How a Nanobody Meets a Phenylalanine and Its Arginines on RsfS

A phenylalanine on a helix, with arginines close by in the sequence, is the most distinctive feature of this site. It belongs to the bacterial ribosomal silencing factor RsfS, which slows protein synthesis by keeping the two ribosomal subunits apart. What should a binder place against such a mixture of grease and positive charge? The binder here is a nanobody, a single antibody domain that reaches its target mainly through three loops, CDR1, CDR2 and CDR3. Both chains are numbered sequentially from their first residue, not by an antibody scheme.

Target: MERASADPRSPFATPFQLAQRAAALSSDKKSADIVILDLRELSSVTDFFVICSGRSDIQVRAICDHVTQELKAEGVVPLATEGVERGRWALLDFGDVVVHVFQEGVRRVFDLERLWLQAPRWTYESGSVIETAPV
Starting nanobody: EVQLQASGGGLVQPGGSLRLSCAASGIIVSDYIMSWYRQAPGKQREVVATIQPDGPTNYQDSVEGRFTISRDMAKNTVYLQMNSLKPEDTAVYFCNAIRILGSMKEYWGQGTQVTVSS

Computed backbone of the complex, before any changes:
Amino acid sequence: MERASADPRSPFATPFQLAQRAAALSSDKKSADIVILDLRELSSVTDFFVICSGRSDIQVRAICDHVTQELKAEGVVPLATEGVERGRWALLDFGDVVVHVFQEGVRRVFDLERLWLQAPRWTYESGSVIETAPV
Amino acid sequence: EVQLQASGGGLVQPGGSLRLSCAASGIIVSDYIMSWYRQAPGKQREVVATIQPDGPTNYQDSVEGRFTISRDMAKNTVYLQMNSLKPEDTAVYFCNAIRILGSMKEYWGQGTQVTVSS
């Protein structure tokens, strides 16, 4: 399947800027362990994952709602969403960026990041992204 | 049509063992993160074990060391070997397959009941 192209009318100049914005929005709702994975050399379907955690199903839903609402106000809507209502593993697919919001225990058992051990990655902390070594 | 057929549940005494099987058709199990979930009465469904497409496994803390997820590629089947069973392991167990290709492709099997009591 061909990789989705960036929407030419997107307010974000690059998919990485969209990923950074999604990370910041998840942090607004006290999401934990926010990681951005660069999949451009590893996946043909998306450019970046944003992976983060909530402590409860309620917080996972709140993170997802906030990210979706704020990005919509900025002109970006998801192509698909999955798992938001259950609040254990939610997926927000924006095309070039996919946001994964996990309940903490669920994240550990799935270990989604393992699929891309060589991916360049950043953590989001205190308003900044910090590049970290691949695991 | 994708089907995940879970089986192997039953009644067992504390300290006993069971092996659950999940026979898959319509998918190839090594293309998916294959998982076992369980749901006790009045509780939310929770993931207990996963096996990655490339083979590594992960376990919920409460079952690590007692449960082993594995697969047989020739039979396209995933197993959960459950040893040293405790009353707390009593639940309906479900097989799950997930692959992420921009959006999540997820399939669930029917549950199989595991009851641990004396």

The phenylalanine is Phe110 of the target. In the starting model, the binder's Ile33 (CDR1), Tyr37 and Val47 (framework), Thr50 (CDR2) and Ile98 (CDR3) all pack against it. CDR2 also faces the target's arginines: binder Asp54 forms a salt bridge with Arg114, and binder Asp61, just beyond the loop, forms one with Arg108. CDR3 reaches a second area, where Ile98, Ile100 and Met104 meet target residues that include Trp89, Leu91, Leu112 and the acidic Glu82.

Every structure and every effect on binding described here is inferred by computation; none has been observed in an experiment. Each candidate is compared with the parent, the best design so far, and replaces it only if it is predicted to be better.

1. Q: What happens with S35D/D54Y/I98V, one substitution in each CDR of the starting design? A: The candidate is predicted to be strongly deleterious, so the parent stays. In the parent, Ser35 only grazes the target's Phe110, Asp54 holds Arg114 through a salt bridge, and Ile98 packs on Trp89 and Phe110. The model of the candidate is too uncertain to show what replaces these contacts. Losing the negative charge opposite Arg114 may contribute, but three changes arrive together and the blame cannot be divided.

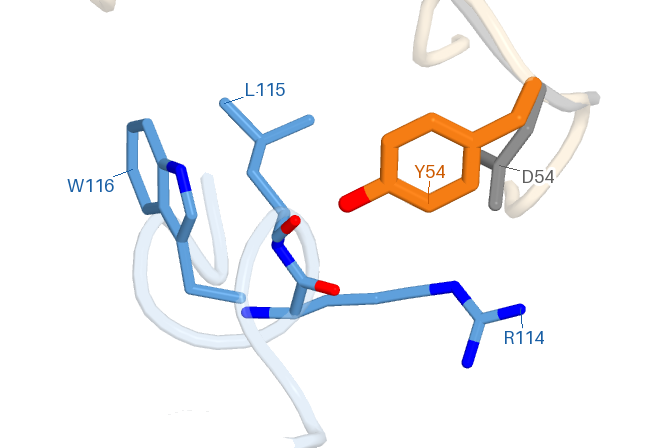
Close-up of D54Y laid onto the earlier design's pose, with the old side chain in gray, the new one in orange and target residues Arg114, Leu115 and Trp116 in blue. Here and below, any dashes link polar atoms that lie close in one sampled model; the description keeps to bonds found in a majority of the models.

2. Q: Thr50 opens CDR2 in the middle of the interface. What does T50L do? A: It is expected to hurt, and the parent is kept. The side chain of Thr50 hydrogen-bonds to the backbone of the target's Val109 while also packing on Val109 and Phe110. Leucine is greasy enough for the packing but has no polar group for the hydrogen bond, which probably accounts for some of the loss. The candidate's own pose is not reliable enough to confirm this.

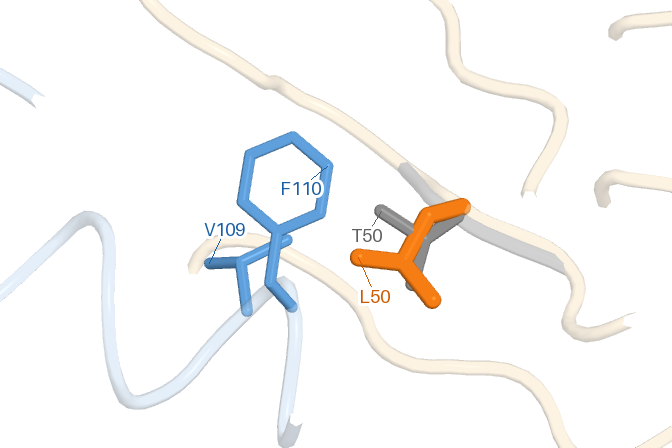
Close-up of T50L laid onto the earlier design's pose, with target residues Val109 and Phe110.

3. Q: Ser35 sits at the end of CDR1, near the target's phenylalanine. Could a second aromatic ring be useful there, as in S35F? A: The substitution is predicted to be severely harmful, and the parent does not change. Serine makes only slight contact with Phe110, so little direct binding is at stake. Phenylalanine is much larger, and a likely reading is that the space suits a small side chain. The modelled complex is left without a dependable arrangement, so no new contact can be cited.

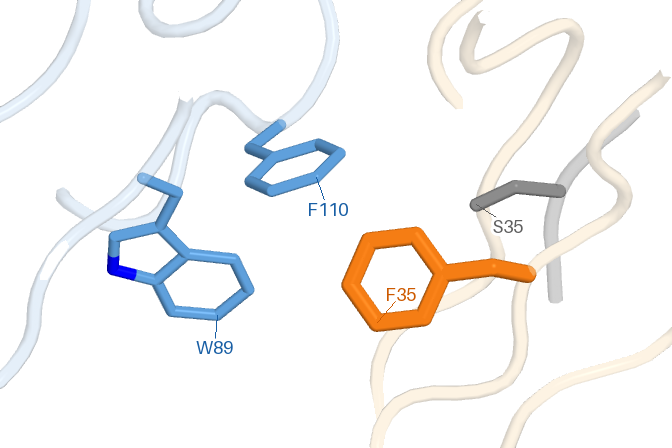
Close-up of S35F, with target residues Trp89 and Phe110.

4. Q: Pro56 lies in CDR2, two positions after Asp54. What does P56V bring? A: It is predicted to be beneficial, and the candidate becomes the new parent. The contacts say little about why: proline packs on the target's Arg114, and valine does the same. Valine does free the backbone from proline's ring, which might let the loop settle more comfortably, but that is only a possibility.

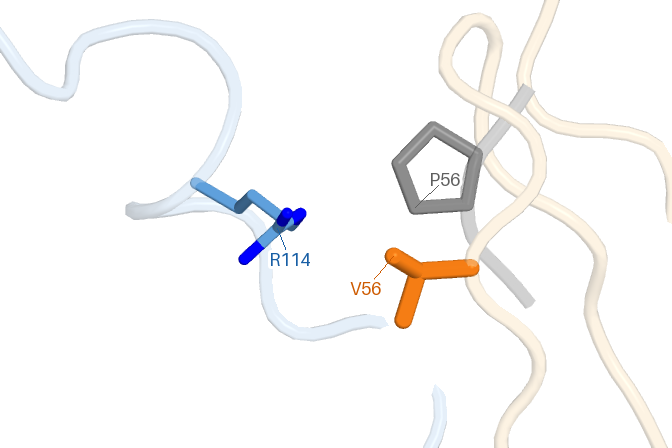
Close-up of P56V, with target residue Arg114.

5. Q: With Val56 in place, what does D54W do in the middle of CDR2? A: It is expected to hurt badly, and the parent remains. Asp54 both packs on the target's Arg114 and pairs with it through a salt bridge. Tryptophan has no negative charge and is far bulkier, and either difference could matter. The predicted complex loses its definition, so the model cannot show which one does.

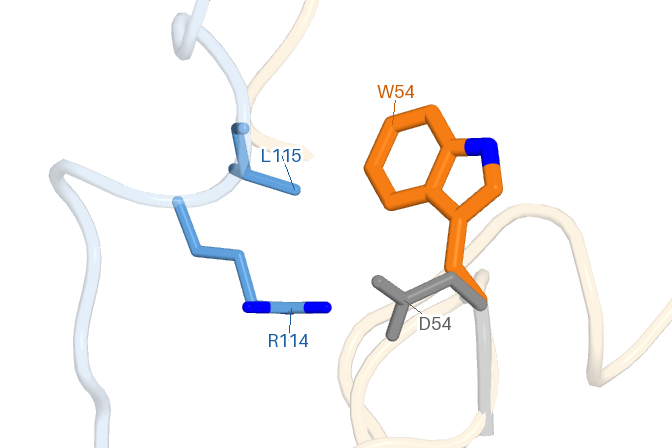
Close-up of D54W laid onto the earlier design's pose, with target residues Arg114 and Leu115.

6. Q: The same position can separate those two ideas. What does D54L do, removing the charge without adding an aromatic ring? A: It is predicted to be about neutral, so the parent is retained. Leucine keeps no steady contact with the target, and the salt bridge to Arg114 is gone, yet the predicted binding hardly moves. Losing the charge therefore seems tolerable by itself, and the bulk of tryptophan becomes the more likely problem in the previous candidate.

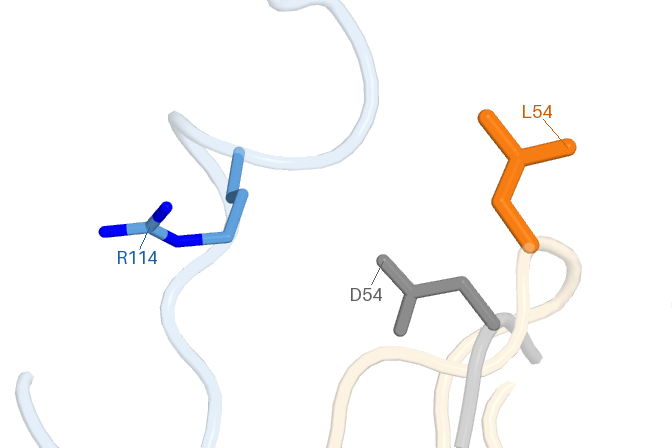
Close-up of D54L, with target residue Arg114.

7. Q: Attention moves to CDR3. What is the effect of I98L/S103L/M104R, which reshapes one greasy residue, adds another and introduces a positive charge? A: The combination is predicted to be helpful and becomes the parent. Leu98 keeps the packing of Ile98 on the target's Trp89 and Phe110. Leu103 packs on Leu91 and Asp93, where serine had no steady contact. Arg104 replaces methionine's packing on Leu91 with a salt bridge to Glu82, a side-chain hydrogen bond to the backbone of Trp89, and packing on Trp89. Opposite charges at Arg104 and Glu82 offer a sensible explanation, though the three substitutions are not tested apart.

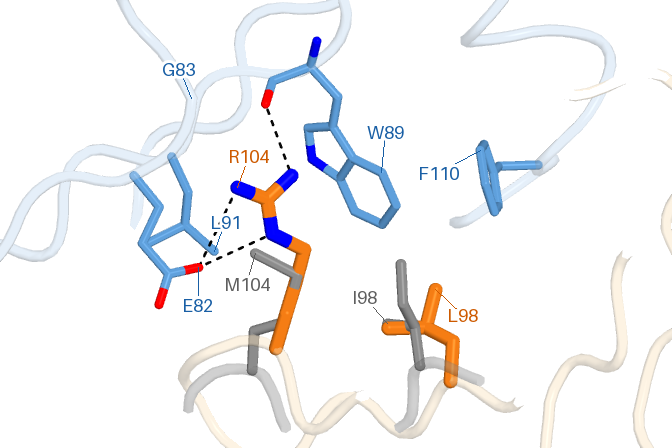
Close-up of M104R and I98L, with target residues Glu82, Gly83, Trp89, Leu91 and Phe110.

8. Q: What follows from S35G/Q52N/L101W, which touches all three loops at once? A: This candidate is predicted to be strongly deleterious, and the parent holds. Gln52 loses its side-chain hydrogen bonds to the backbone of the target's Phe110 and Asp111, along with its packing on Arg114; Asn52 merely brushes Leu115 and Trp116. Gly35 has no steady contact, while Trp101 packs on Val45. The whole pose shifts, and Asp54 loses its salt bridge with Arg114. The larger tryptophan may force some of this movement, but the mixture does not reveal which substitution is responsible.

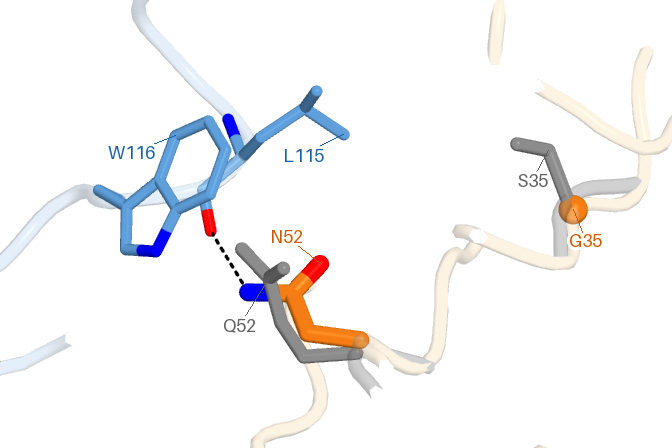
Close-up of Q52N and S35G, with the old binder laid onto the new pose and target residues Leu115 and Trp116.

9. Q: Gln52 can also be examined alone. What does Q52G do, stripping away its side chain in CDR2? A: It is predicted to be roughly neutral, so the parent continues. The hydrogen bonds to the backbone of Phe110 and Asp111 disappear, as does the packing on Arg114, leaving only a faint touch on Leu115. Some CDR3 packing is lost as well, including that of Leu98 on Phe110, while Leu101 gains contact with Trp116. The glutamine's contacts look substantial, but in this prediction they appear to be worth little overall.

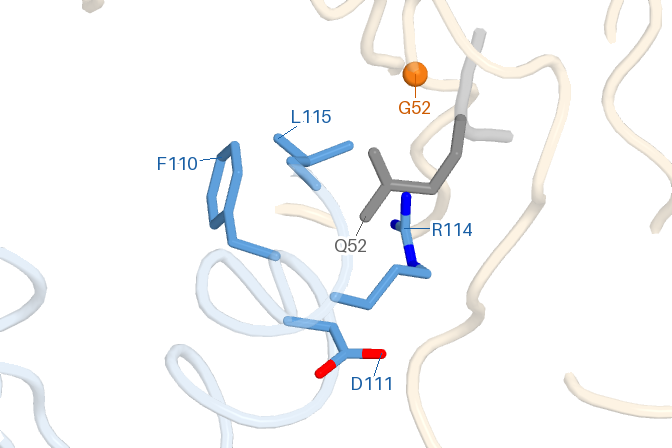
Close-up of Q52G, with target residues Phe110, Asp111, Arg114 and Leu115.

10. Q: What does V56L/L98V/R104K do, with three fairly conservative swaps in CDR2 and CDR3? A: It is expected to hurt a great deal, and the parent is unchanged. Leu56 still packs on the target's Arg114. Val98 keeps Trp89 but loses Phe110, which fits its shorter side chain. Lys104 keeps the hydrogen bond to the backbone of Trp89 and packs on Glu82, but the salt bridge to Glu82 is no longer modelled. Any of the three could be at fault, alone or together.

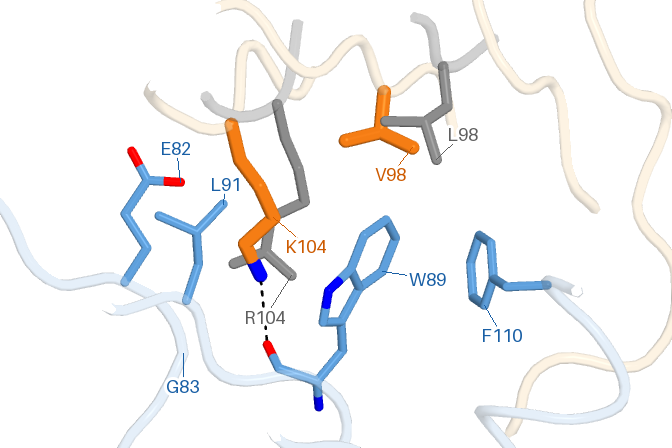
Close-up of R104K and L98V, with target residues Glu82, Gly83, Trp89, Leu91 and Phe110.

11. Q: Val56 rests against a positively charged target residue. Is a negative charge better, as in V56E? A: The substitution is predicted to be harmless but no improvement, so the parent stays in place. Glu56 preserves the packing on Arg114 and adds a salt bridge with it. The chemistry looks favorable, yet the predicted gain does not appear. Arg114 already has a negative partner in the binder's Asp54, which may make a second one redundant.

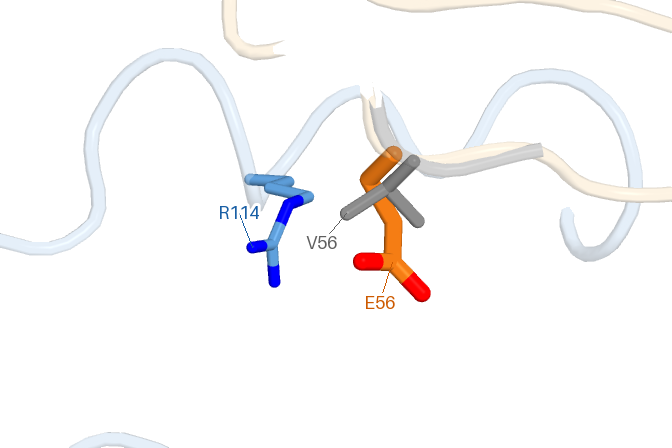
Close-up of V56E, with target residue Arg114.

12. Q: What results from D54E/I100L/L103D, a longer acid in CDR2 and two changes in CDR3? A: The candidate is predicted to be close to neutral, and the parent is kept. Glu54 only brushes Leu115, so the salt bridge with Arg114 is lost. Leu100 still packs on the target's Phe49, Trp89 and Leu112, exchanging Leu115 for Trp116. Asp103 gives up leucine's packing on Leu91 and Asp93; its negative charge is a poor match for Asp93. The combined result hides whether small gains and losses cancel.

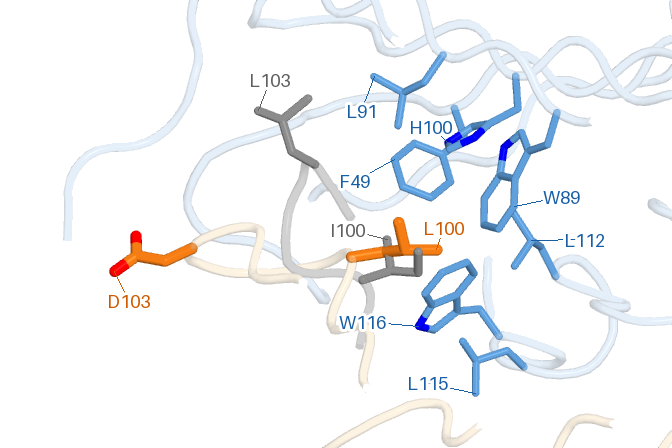
Close-up of I100L and L103D, with target residues Phe49, Trp89, Leu91, His100, Leu112, Leu115 and Trp116.

13. Q: What does S35N/T50A/R104I do, altering one residue in each loop? A: It is predicted to be highly deleterious, leaving the parent as it was. Asn35 packs on the target's Phe110. Ala50 loses both the hydrogen bond to the backbone of Val109 and the packing on Phe110. Ile104 still packs on Trp89 and gains Leu91, but without a charge it cannot keep the salt bridge to Glu82. The lost polar contacts at positions 50 and 104 are reasonable suspects, not proven causes.

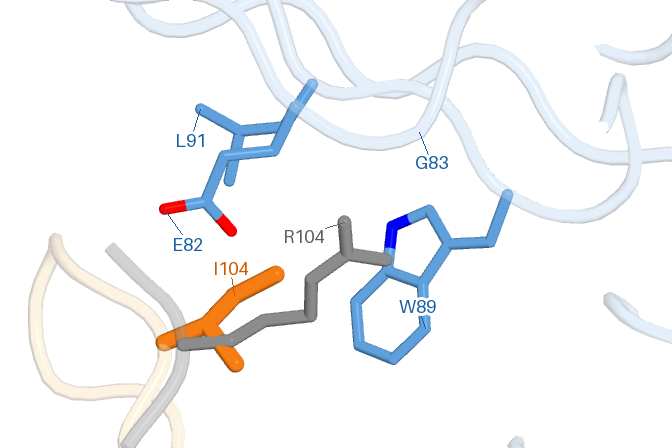
Close-up of R104I, with target residues Glu82, Gly83, Trp89 and Leu91.

14. Q: Gly102 sits near the tip of CDR3 and has no side chain. What does G102R do? A: It is predicted to be beneficial, and the candidate takes over as the parent. Glycine only skims Val45, Leu91 and Val98 of the target. Arg102 forms a salt bridge with Asp93, hydrogen-bonds through its side chain to the backbone of Val45, and packs on Val45, Thr46, Asp93, Gly95 and Val98. A long, positive side chain beside an acidic residue plausibly explains the gain. Elsewhere, the binder's Glu64 now pairs with Arg108, and the backbone of Arg104 hydrogen-bonds to Glu82.

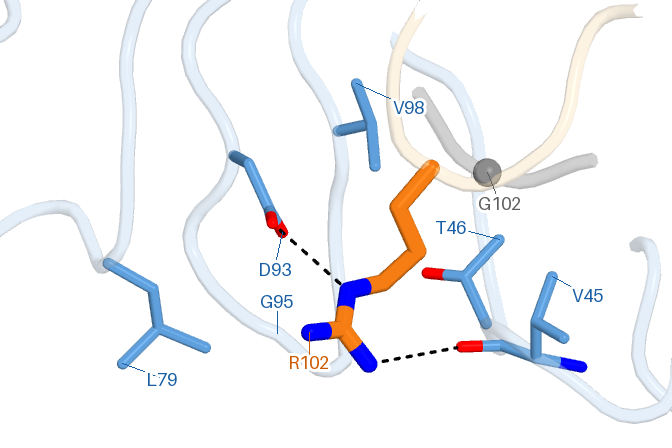
Close-up of G102R, with target residues Val45, Thr46, Leu79, Asp93, Gly95 and Val98.

15. Q: On this parent, what does R104K do by itself in CDR3? A: It is predicted to be essentially neutral, so the parent does not move. Lys104 keeps the backbone hydrogen bond to the target's Glu82 and packs on Glu82, Trp89 and Leu91. It loses the modelled salt bridge to Glu82 and the side-chain hydrogen bond to the backbone of Trp89. Lysine remains long and positive, which may be enough here. The substitution was also part of the harmful V56L/L98V/R104K, but that candidate had a different parent, so the comparison is suggestive only.

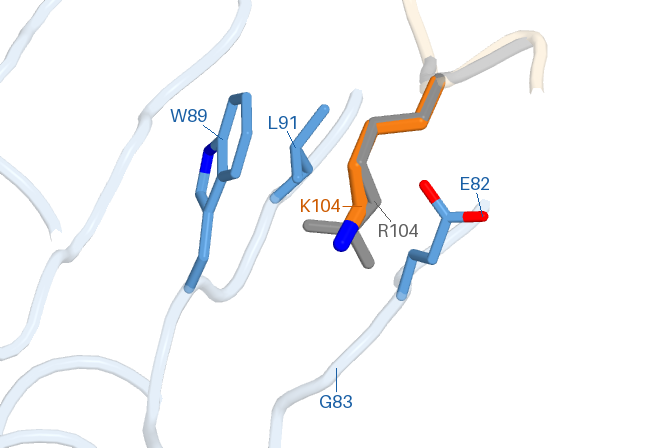
Close-up of R104K, with target residues Glu82, Gly83, Trp89 and Leu91.

16. Q: What if position 104 becomes short and uncharged, as in R104S? A: That is expected to be very harmful, and the parent survives. Ser104 keeps one hydrogen bond to the target's Glu82, but the salt bridge and the packing on Trp89 and Leu91 vanish. Contacts farther away also go, including the salt bridge between the binder's Glu64 and Arg108. Beside the neutral lysine result, this suggests that length and positive charge matter together at this position.

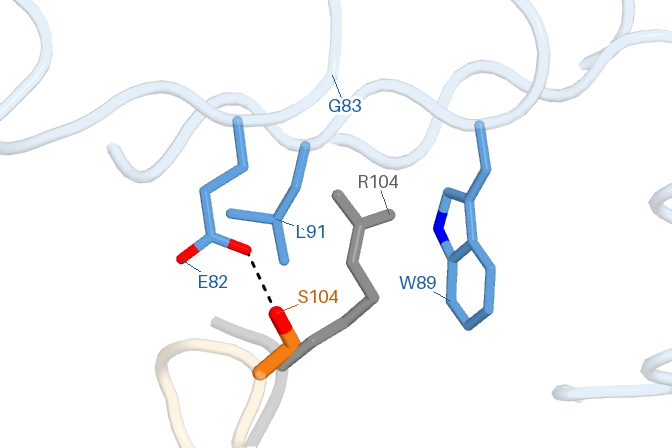
Close-up of R104S, with target residues Glu82, Gly83, Trp89 and Leu91.

17. Q: Returning to CDR2, what does Q52A do on the current parent? A: It is predicted to be neutral, and the parent is retained. Ala52 has no steady contact with the target, so the hydrogen bonds to the backbone of Phe110 and Asp111 and the packing on Arg114 all disappear. Pro53 also loses Leu115, and Glu64 loses its salt bridge with Arg108. As with Q52G, removing the side chain costs many visible contacts and little predicted binding; the contacts alone do not explain why.

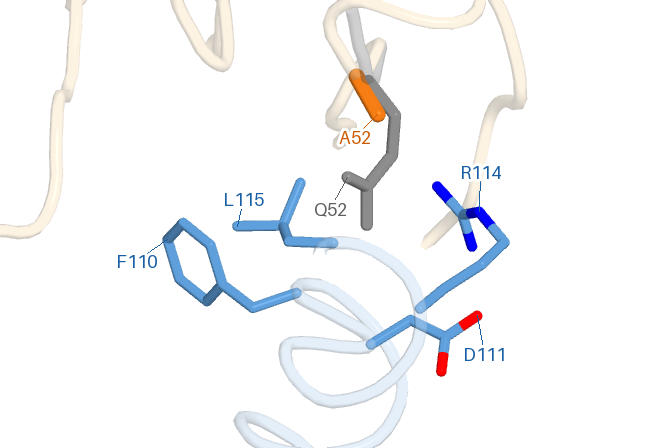
Close-up of Q52A, with target residues Phe110, Asp111, Arg114 and Leu115.

18. Q: Ile33 in CDR1 packs against the central phenylalanine. What does I33L do? A: It is predicted to be harmless, without any advantage, so the parent stands. Leu33 still packs on the target's Phe110 but no longer on Leu115, and the salt bridge between the binder's Glu64 and Arg108 is absent. The two side chains are equally greasy and similar in size, which fits the small effect.

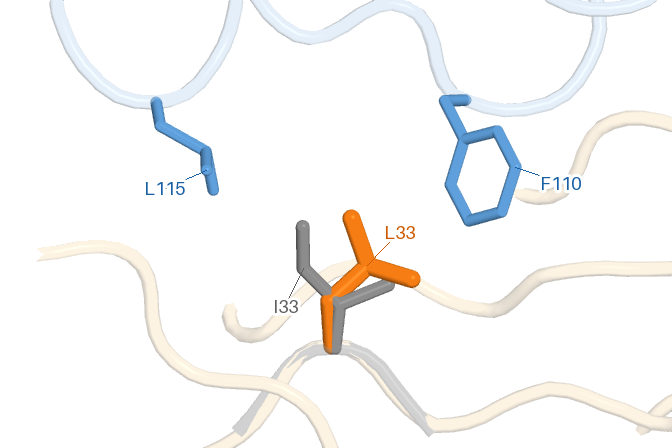
Close-up of I33L, with target residues Phe110 and Leu115.

The overall best is therefore the parent established by G102R. It differs from the starting nanobody by P56V/I98L/G102R/S103L/M104R, and taken together these substitutions are predicted to be strongly beneficial.

Best design: EVQLQASGGGLVQPGGSLRLSCAASGIIVSDYIMSWYRQAPGKQREVVATIQPDGVTNYQDSVEGRFTISRDMAKNTVYLQMNSLKPEDTAVYFCNALRILRLRKEYWGQGTQVTVSS

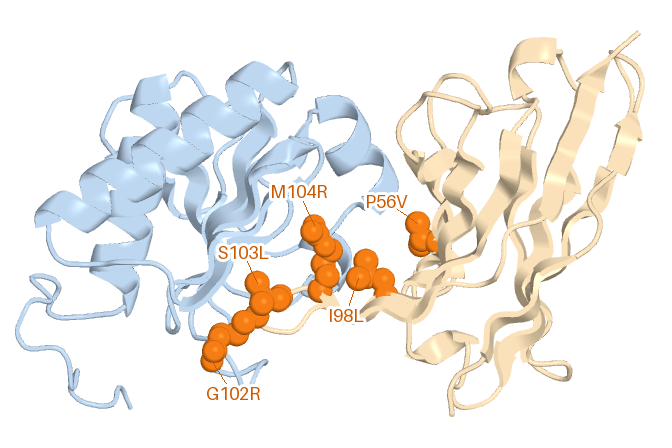
The whole final complex, with the target in pale blue, the binder in pale orange and the side chains that differ from the start shown as orange spheres.

What does this target want from a binder? Around Phe110, the predictions favor greasy side chains at binder positions 33, 47 and 98. Isoleucine and leucine are nearly interchangeable at 33. Valine at 98 appears only in harmful combinations, so caution there is sensible, but not a firm rule. Position 50 favors threonine, which combines packing with a side-chain hydrogen bond to the backbone of Val109. Leucine is predicted to be worse, and alanine appears only in a harmful mixture. Position 35 is best left as serine: phenylalanine is clearly disfavored, while the other replacements are never tested alone.

Toward Arg114, valine at 56 is predicted to improve on proline, and glutamate does no better than valine. Aspartate at 54 makes a salt bridge, but leucine is tolerated, so large aromatic residues are the main thing to avoid. Gln52 also looks replaceable, since glycine and alanine are both predicted to be neutral.

CDR3 faces a mixed surface. Ile100 packs among Phe49, Trp89, Leu112 and Trp116, and Leu103 adds contact with Ala80, Glu82 and Leu91, although the value of leucine at 103 is never isolated. The target's acids call for positive charge: arginine at 102 to meet Asp93, and arginine or lysine at 104 beside Glu82. A short serine at 104 is strongly disfavored. The broad lesson the predictions favor is to keep grease against Phe110 and Trp89, place long positive side chains near Glu82 and Asp93, and remember that a contact visible in a model is not always one that matters.